# A minibinder interface with NADH-quinone oxidoreductase subunit C

The target, bacterial NADH-quinone oxidoreductase subunit C: MGTRYLSGLELAHRISQRLPEAVVDANPEWVEVRPDDLVEVCRFLRDDEETDFKFLSCLTAVDRLDHFEVVYHLQSFRLNQLGVLKVKVWDREEPEVPSVTSVWLGADLQEREAYDLMGIRFRGHPDLRRLFLWEGFPGHPLRKDWLAMPGQRMPGLQRFPGEPGEPDTGRG

The starting 75-residue minibinder: DEYEEYKNLPQVKKHVSIKMSVHRKDNKEEGTYSKEQMKFLKILSKTAMIAMDENLSDEEIRKMVQEEYKKLQEQ

Predicted starting complex, target first:
Amino acid sequence: MGTRYLSGLELAHRISQRLPEAVVDANPEWVEVRPDDLVEVCRFLRDDEETDFKFLSCLTAVDRLDHFEVVYHLQSFRLNQLGVLKVKVWDREEPEVPSVTSVWLGADLQEREAYDLMGIRFRGHPDLRRLFLWEGFPGHPLRKDWLAMPGQRMPGLQRFPGEPGEPDTGRG
Amino acid sequence: DEYEEYKNLPQVKKHVSIKMSVHRKDNKEEGTYSKEQMKFLKILSKTAMIAMDENLSDEEIRKMVQEEYKKLQEQ
């Protein structure tokens, strides 16, 4: 029954044999690759018989304060194994990574989620738009600097754009 | 169970568990999300998986998030 994680060190080794410059860092938990090599790495990990990661179990964007991480949990049902791949994004003003929707169709909504909440753009996504919030919502509410700003509140408690909302007009 | 089809439950639960584990680990290290924000993250993760299975419109997704969030505030 136990699903096995393939070590990030093993992933790094296998990736480096095909793409010698792609790996940035690795440890037992994950492998980090360059954003520019992300799609080719993902395609390799999906198609290679010894990794066979046909399924993207989860795409998670994380705000690390000075950069963003996008973390990909990959699964092979045939081999009963999991792998963890990440990329880092250092530009907080216009963060961007390649879309992996060309590799796994299940990335579609998950990339929209990350775009909506963190403001990370996914280059090549077929229809990148907010998933949970309306298009006029001010900013990206899971960014840690957005949450720290005075007057910000949880999504779903915000007024809709254009909604009348003056608390007191002097009429009593 | 969130959807009628038994065979979809393990994938939904696994997805939510993975995403929350990543955010909980980050929150222990950086400490910036409140308990309420962590609950909201869980609602969002669950809603994304349901929206995928049911092909919900953007408006339906937004309403579902608002309703689930309100339920948690009333507990």
């Amino acid at each position: 029954m136990g699903t096995r994680y393939l070590s990030g060190l093993e992933l790094a080794h296998r990736i480096s044999q095909r793409l010698p410059e792609a790996v940035v860092d690795a440890n037992p938990e994950w492998v980090e690759v360059r954003p520019d090599d992300l799609v080719e790495v993902c395609r390799f990990l999906r198609d290679d018989e010894e990794t066979d990661f046909k399924f993207l179990s989860c795409l998670t964007a994380v705000d690390r304060l000075d950069h963003f991480e996008v973390v990909y949990h990959l699964q092979s049902f045939r081999l009963n194994q999991l792998g963890v791949l990440k990329v880092k994004v250092w530009d907080r003003e216009e963060p961007e990574v390649p879309s992996v929707t060309s590799v796994w169709l299940g990335a579609d909504l998950q990339e929209r989620e990350a775009y909506d909440l963190m403001g990370i753009r996914f280059r090549g996504h077929p229809d990148l738009r907010r998933l949970f919030l309306w298009e006029g919502f001010p900013g990206h509410p899971l960014r840690k600097d957005w949450l720290a700003m005075p007057g910000q509140r949880m999504p779903g408690l915000q007024r809709f754009p254009g909604e009348p909302g003056e608390p007191d007009t002097g009429r009593g | 169970d969130e959807y009628e089809e038994y065979k979809n439950l393990p994938q939904v639960k696994k997805h939510v568990s993975i995403k929350m584990s990543v955010h909980r680990k980050d929150n222990k290290e950086e400490g910036t999300y409140s308990k309420e924000q962590m609950k909201f993250l869980k609602i969002l993760s669950k809603t994304a998986m349901i929206a995928m299975d049911e092909n919900l419109s953007d408006e339906e997704i937004r309403k579902m998030v608002q309703e689930e969030y309100k339920k948690l505030q009333e507990q």

## The site

The target offers a strand surface around C58, T60 and V62, flanked by the charged E29, R64 and K144. Nearby, a helix presents L109, R112, E113 and L117, and loops supply the hydrophobic L131, F132, L142 and F160. Binder helix 2 lies along the strands, helix 3 meets the target's helix and loops, and helix 4 reaches R112, R129, F132 and F160.

All structures and effects described here are computed, not measured. Each step mutates the baseline, the best design so far, and is compared with it.

## Charged positions on helices 2 and 4

Step 1 combines E29Q, E36Q and R62F, and the predicted affinity for the target falls. Binder E29 had a salt bridge with target R64, which the neutral glutamine only grazes. Position 62 trades packing on target F160 for W134, and position 36 makes no lasting contact either way. The lost bridge may contribute, but the three effects cannot be separated.

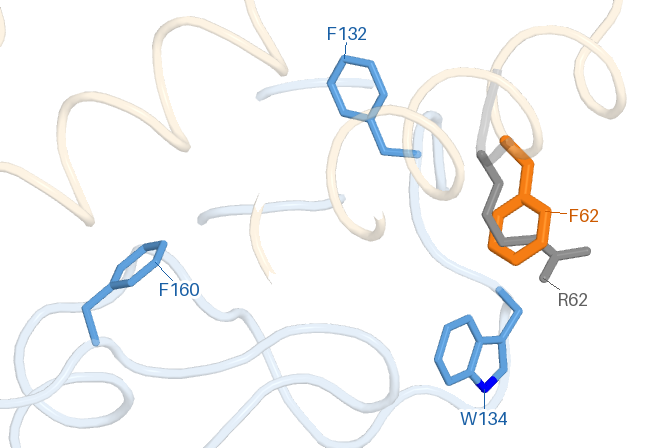
R62F near target F132, W134 and F160, with the old side chain gray, the new one orange and the target's residues blue. In every panel, a dashed line is a polar contact in that particular model; some don't hold up in repeat predictions, and the text doesn't count them.

Step 2 is D26F, and modelled binding deteriorates. The aspartate on helix 2 rests on target V62 and forms salt bridges with R64 and K144. Phenylalanine packs on V62, D63 and R64, but the binder shifts and its K14 loses a hydrogen bond to target Q75. Added packing seems a poor substitute for a negative charge between positive ones.

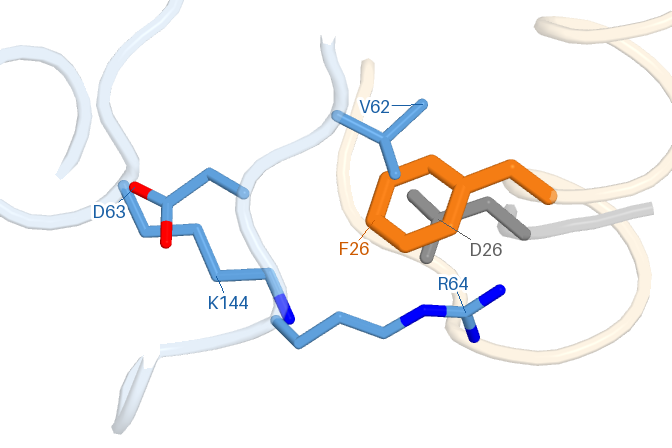
D26F with target V62, D63, R64 and K144.

In step 3, D58R renders the binder less sticky in the prediction. The aspartate on helix 4 pairs with target R112 and R129, whereas arginine brings a positive charge close to both. It finds a hydrogen bond to the backbone of target R130, but the pose moves, and repulsion probably outweighs that gain.

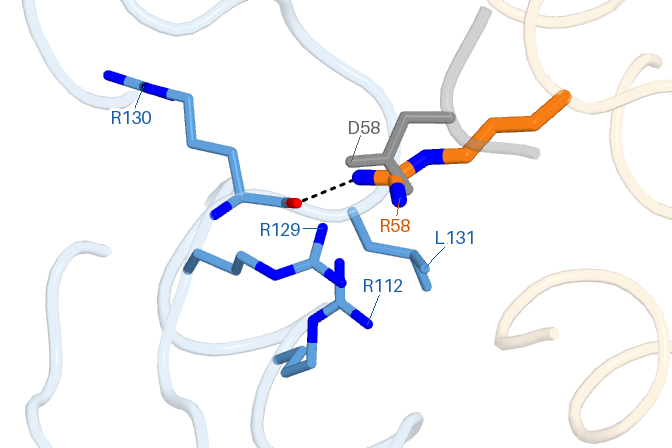
D58R with target R112, R129, R130 and L131.

The R62A variant of step 4 is a weaker predicted binder than the baseline. The long arginine lies against target F160, while alanine only brushes F132. Reach may matter here, although the bulky phenylalanine of step 1 also gave up F160, so size alone need not preserve that contact. The starting design remains the baseline.

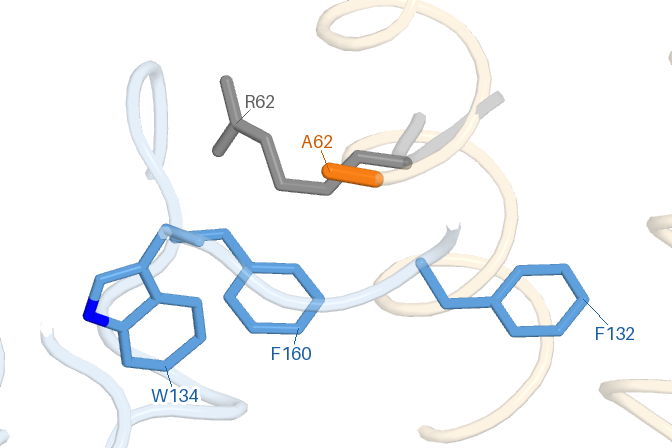
R62A with target F132, W134 and F160.

## Helix 3 and the edge of helix 2

Step 5 evaluates L44A, which neither helps nor hurts computed binding. Leucine on helix 3 packs against target L117 and F132, and alanine keeps only F132. Binder F40 now meets L117 and binder I61 meets L131, so neighbors may compensate for the smaller side chain. The mutation is not retained.

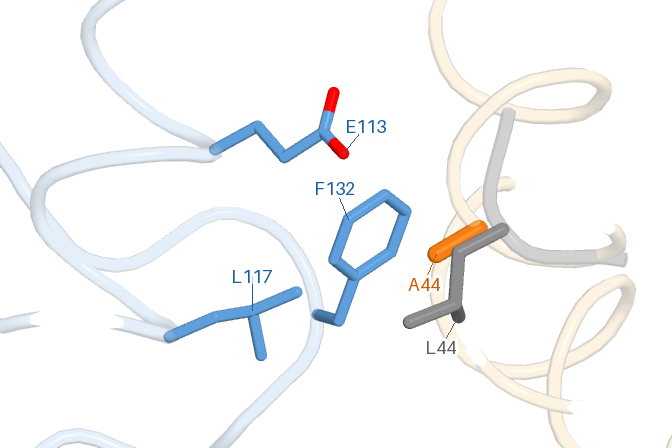
L44A with target E113, L117 and F132.

With L41V, in step 6, predicted association is on par with the baseline. Both side chains pack on target L142, suggesting that a slightly shorter hydrophobic group serves this helix 3 position equally well. Leucine stays.

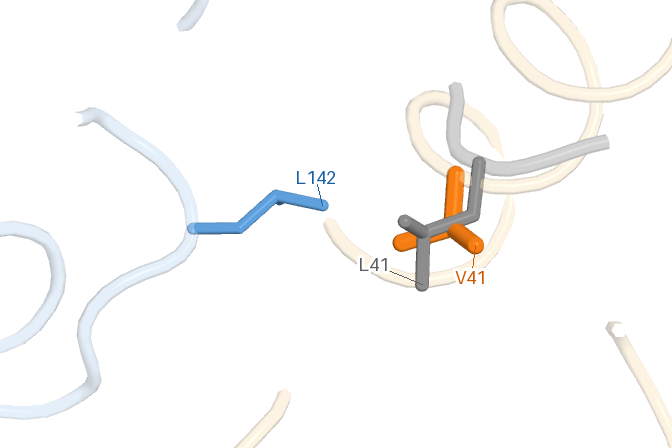
L41V beside target L142.

With K25V, in step 7, the expected affinity drops. Lysine on helix 2 forms a salt bridge with target E29, while valine makes no steady contact. The binder shifts, and its K14 and H15 lose their hydrogen bonds to target Q75 and the S57 backbone. The bridge plausibly helps hold the helix in register.

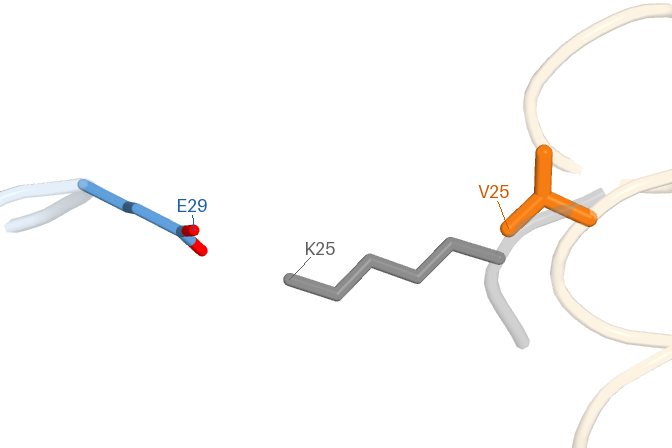
K25V beside target E29.

Step 8 joins F40Y, A48G and A51N on helix 3, and predicted binding deteriorates sharply. Beforehand, binder F40 packs on target M154, A48 lies loosely by L109, E113, L131 and F132, and A51 grazes L109. The variant cannot be placed reliably, so its contacts offer no explanation. Glycine can destabilize a helix, but no single mutation can be blamed.

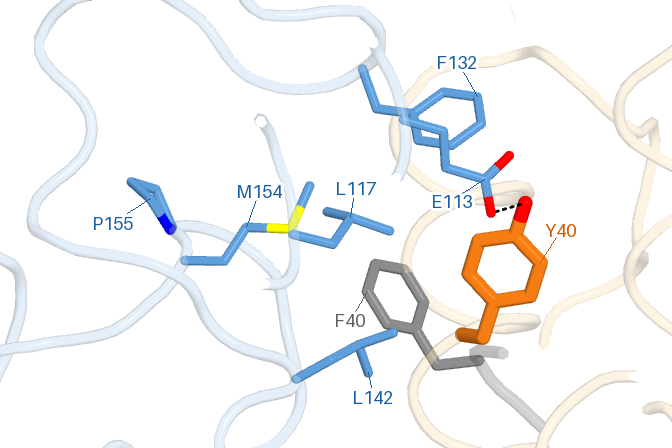
F40Y with target residues including L117, F132, L142, M154 and P155.

In step 9, A48T makes the binder much stickier in the model. Where alanine hardly reached the target, threonine packs on L109 and Q110 and forms a hydrogen bond with E113. Its methyl and hydroxyl groups appear to suit a small space that is partly hydrophobic and partly charged. This variant becomes the baseline.

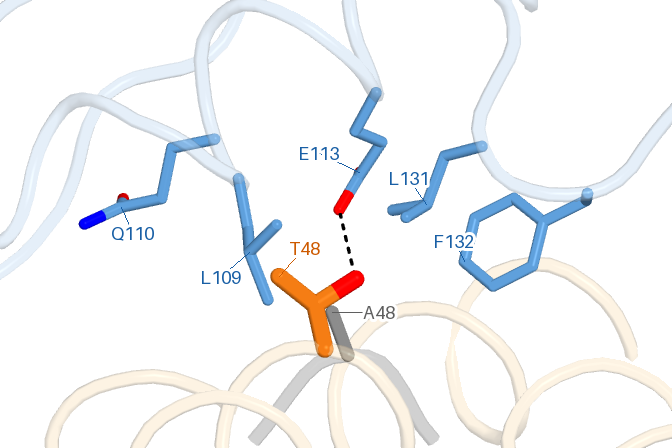
A48T with target L109, Q110, E113, L131 and F132.

The F40L variant of step 10 is predicted to be an equivalent binder. Phenylalanine now contacts target M154, G156 and F160, and leucine packs on P155 instead. This loop seems to accept either hydrophobic side chain, and phenylalanine is kept.

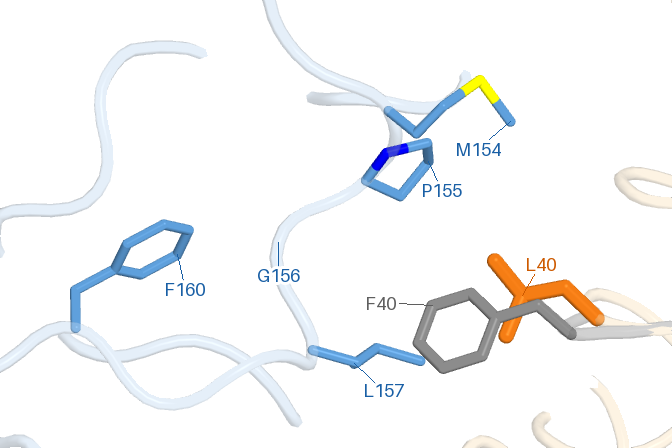
F40L with target M154, P155, G156, L157 and F160.

## The end of helix 2 and the face of helix 4

Step 11 evaluates E30Y, which helps predicted binding. The glutamate on helix 2 only skims target L65 and K144, whereas tyrosine packs against both and against R64. An aromatic ring can lie along the hydrocarbon portions of arginine and lysine, which may explain the gain. Binder E29 loses its bridge to R64, so that pairing appears dispensable here. E30Y joins A48T in the baseline.

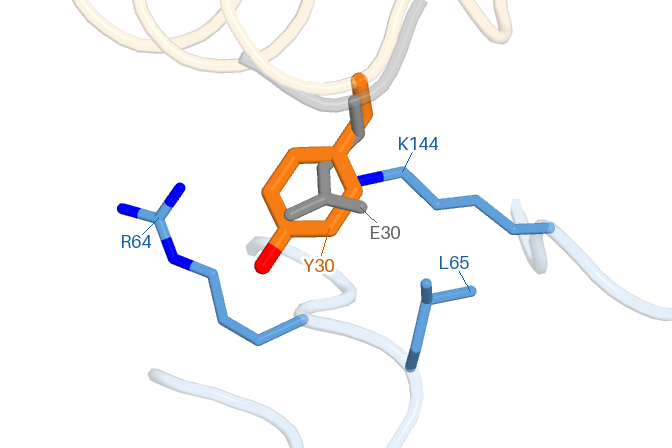
E30Y with target R64, L65 and K144.

For Q66H, in step 12, modelled association matches the baseline. Glutamine on helix 4 grazes target G156, and histidine packs on F160. The new contact brings no evident benefit and is not carried forward.

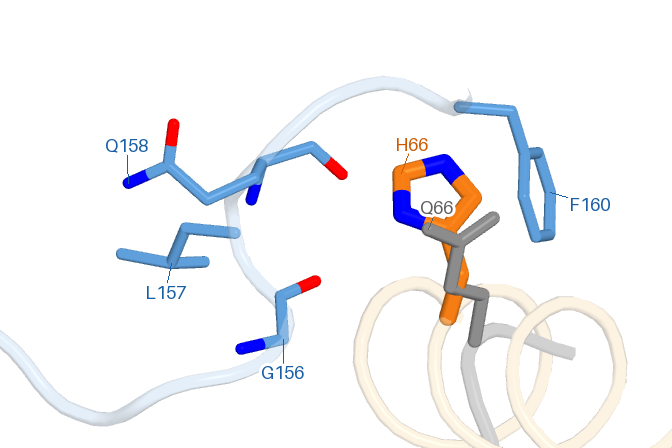
Q66H with target G156, L157, Q158 and F160.

With I61E, in step 13, the predicted affinity falls steeply. Both side chains lie against target L131 and F132, but glutamate puts a charge on this hydrophobic patch, probably at a high cost in lost hydration. Neighboring binder R62 also loses a hydrogen bond to the backbone of target L133. Isoleucine stays.

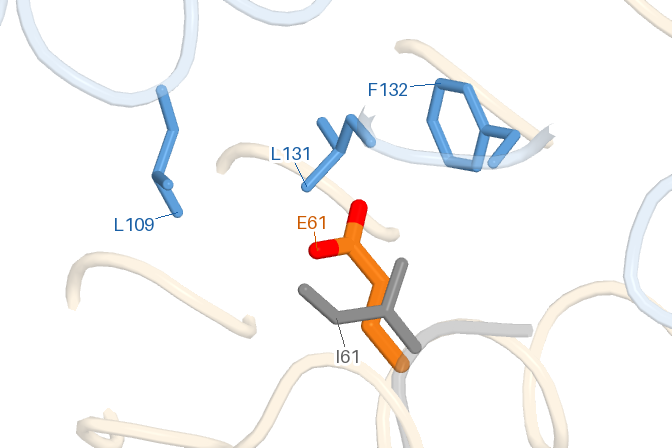
I61E with target L109, L131 and F132.

## Across the three helices

Step 14 combines H23Y, Q37F and D53L, and computed binding improves. Position 23 exchanges a hydrogen bond to target T60 for packing on T60 and L142. Position 37 moves from target M154 to L142, and binder L41 also gains contact there. Position 53 stays clear of the target. Closer hydrophobic packing around L142 is a plausible cause, though no mutation is tested alone. All three enter the baseline.

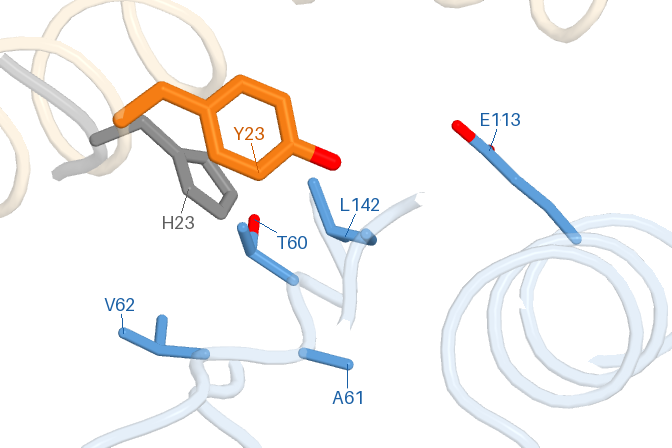
H23Y with target T60, A61, V62, E113 and L142.

In step 15, Y23F, D26L and T48V together leave the binder far less sticky in the prediction. Position 23 keeps target L142 but loses T60, and position 26 gives up its bridges to R64 and K144. Valine at 48, though similar to threonine in shape, cannot hydrogen-bond to E113 and sits only loosely by L109. The loss of polar groups fits steps 2 and 9, but each mutation's share is unknown, and none is retained.

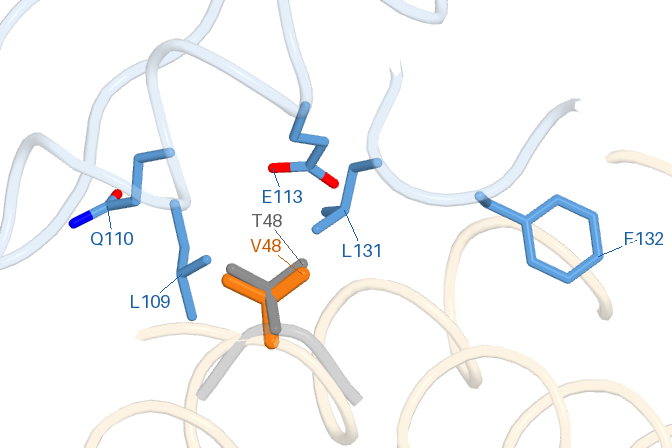
T48V with target L109, Q110, E113, L131 and F132.

Step 16 returns to Q66H, and the variant is again an equivalent predicted binder. In this baseline glutamine has no steady target contact, and histidine just reaches F160. Position 66 appears peripheral, and glutamine remains.

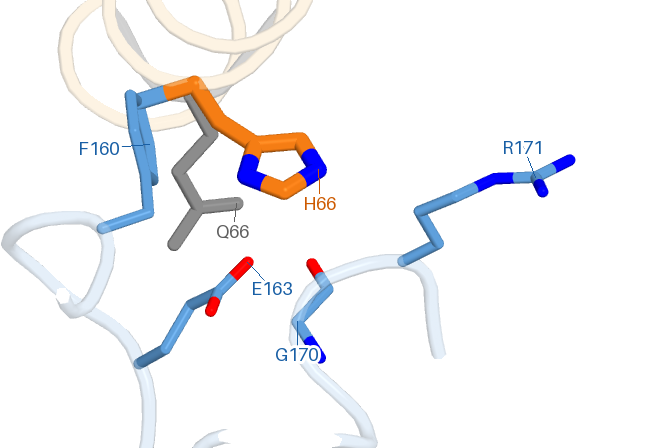
Q66H with target F160, E163, G170 and R171.

## The resulting complex

The best design comes from step 14 and carries H23Y, E30Y, Q37F, A48T and D53L. It is predicted to bind far better than the starting design, with a confidently modelled interface.

Its sequence: DEYEEYKNLPQVKKHVSIKMSVYRKDNKEYGTYSKEFMKFLKILSKTTMIAMLENLSDEEIRKMVQEEYKKLQEQ

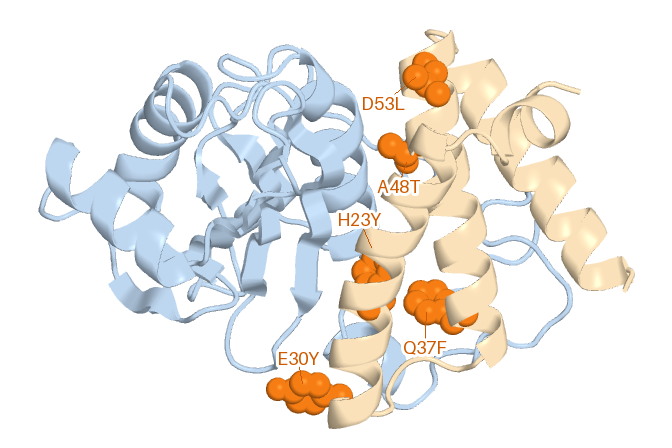
The whole final complex, with the target pale blue, the binder pale orange and the side chains that differ from the start as orange spheres.

## What the target wants

The predictions favor complementary charges at three binder positions: lysine at 25 for target E29, aspartate at 26 for R64 and K144, and aspartate at 58 for R112 and R129. Binder K14, H15, I18, K19 and V22 line the target's strands, although none is tested by mutation.

At binder position 48, the predictions favor threonine, a small side chain that both packs on target L109 and hydrogen-bonds to E113. They also favor a hydrophobic residue at 61 against L131 and F132, arginine over alanine at 62, and tyrosine at 30 against R64, L65 and K144. Aromatic residues at 23 and 37 around target L142 are supported only as a group with D53L. Positions 40, 41 and 44 each tolerate the smaller hydrophobic residue tried, and 66 accepts glutamine or histidine.

The changes to avoid, on these predictions, are a charge against the L131 and F132 patch, a positive residue facing R112 and R129, and hydrophobic replacements for the salt bridges at 25 and 26. Added bulk is favored where it fills a loose contact while leaving those charge pairs intact.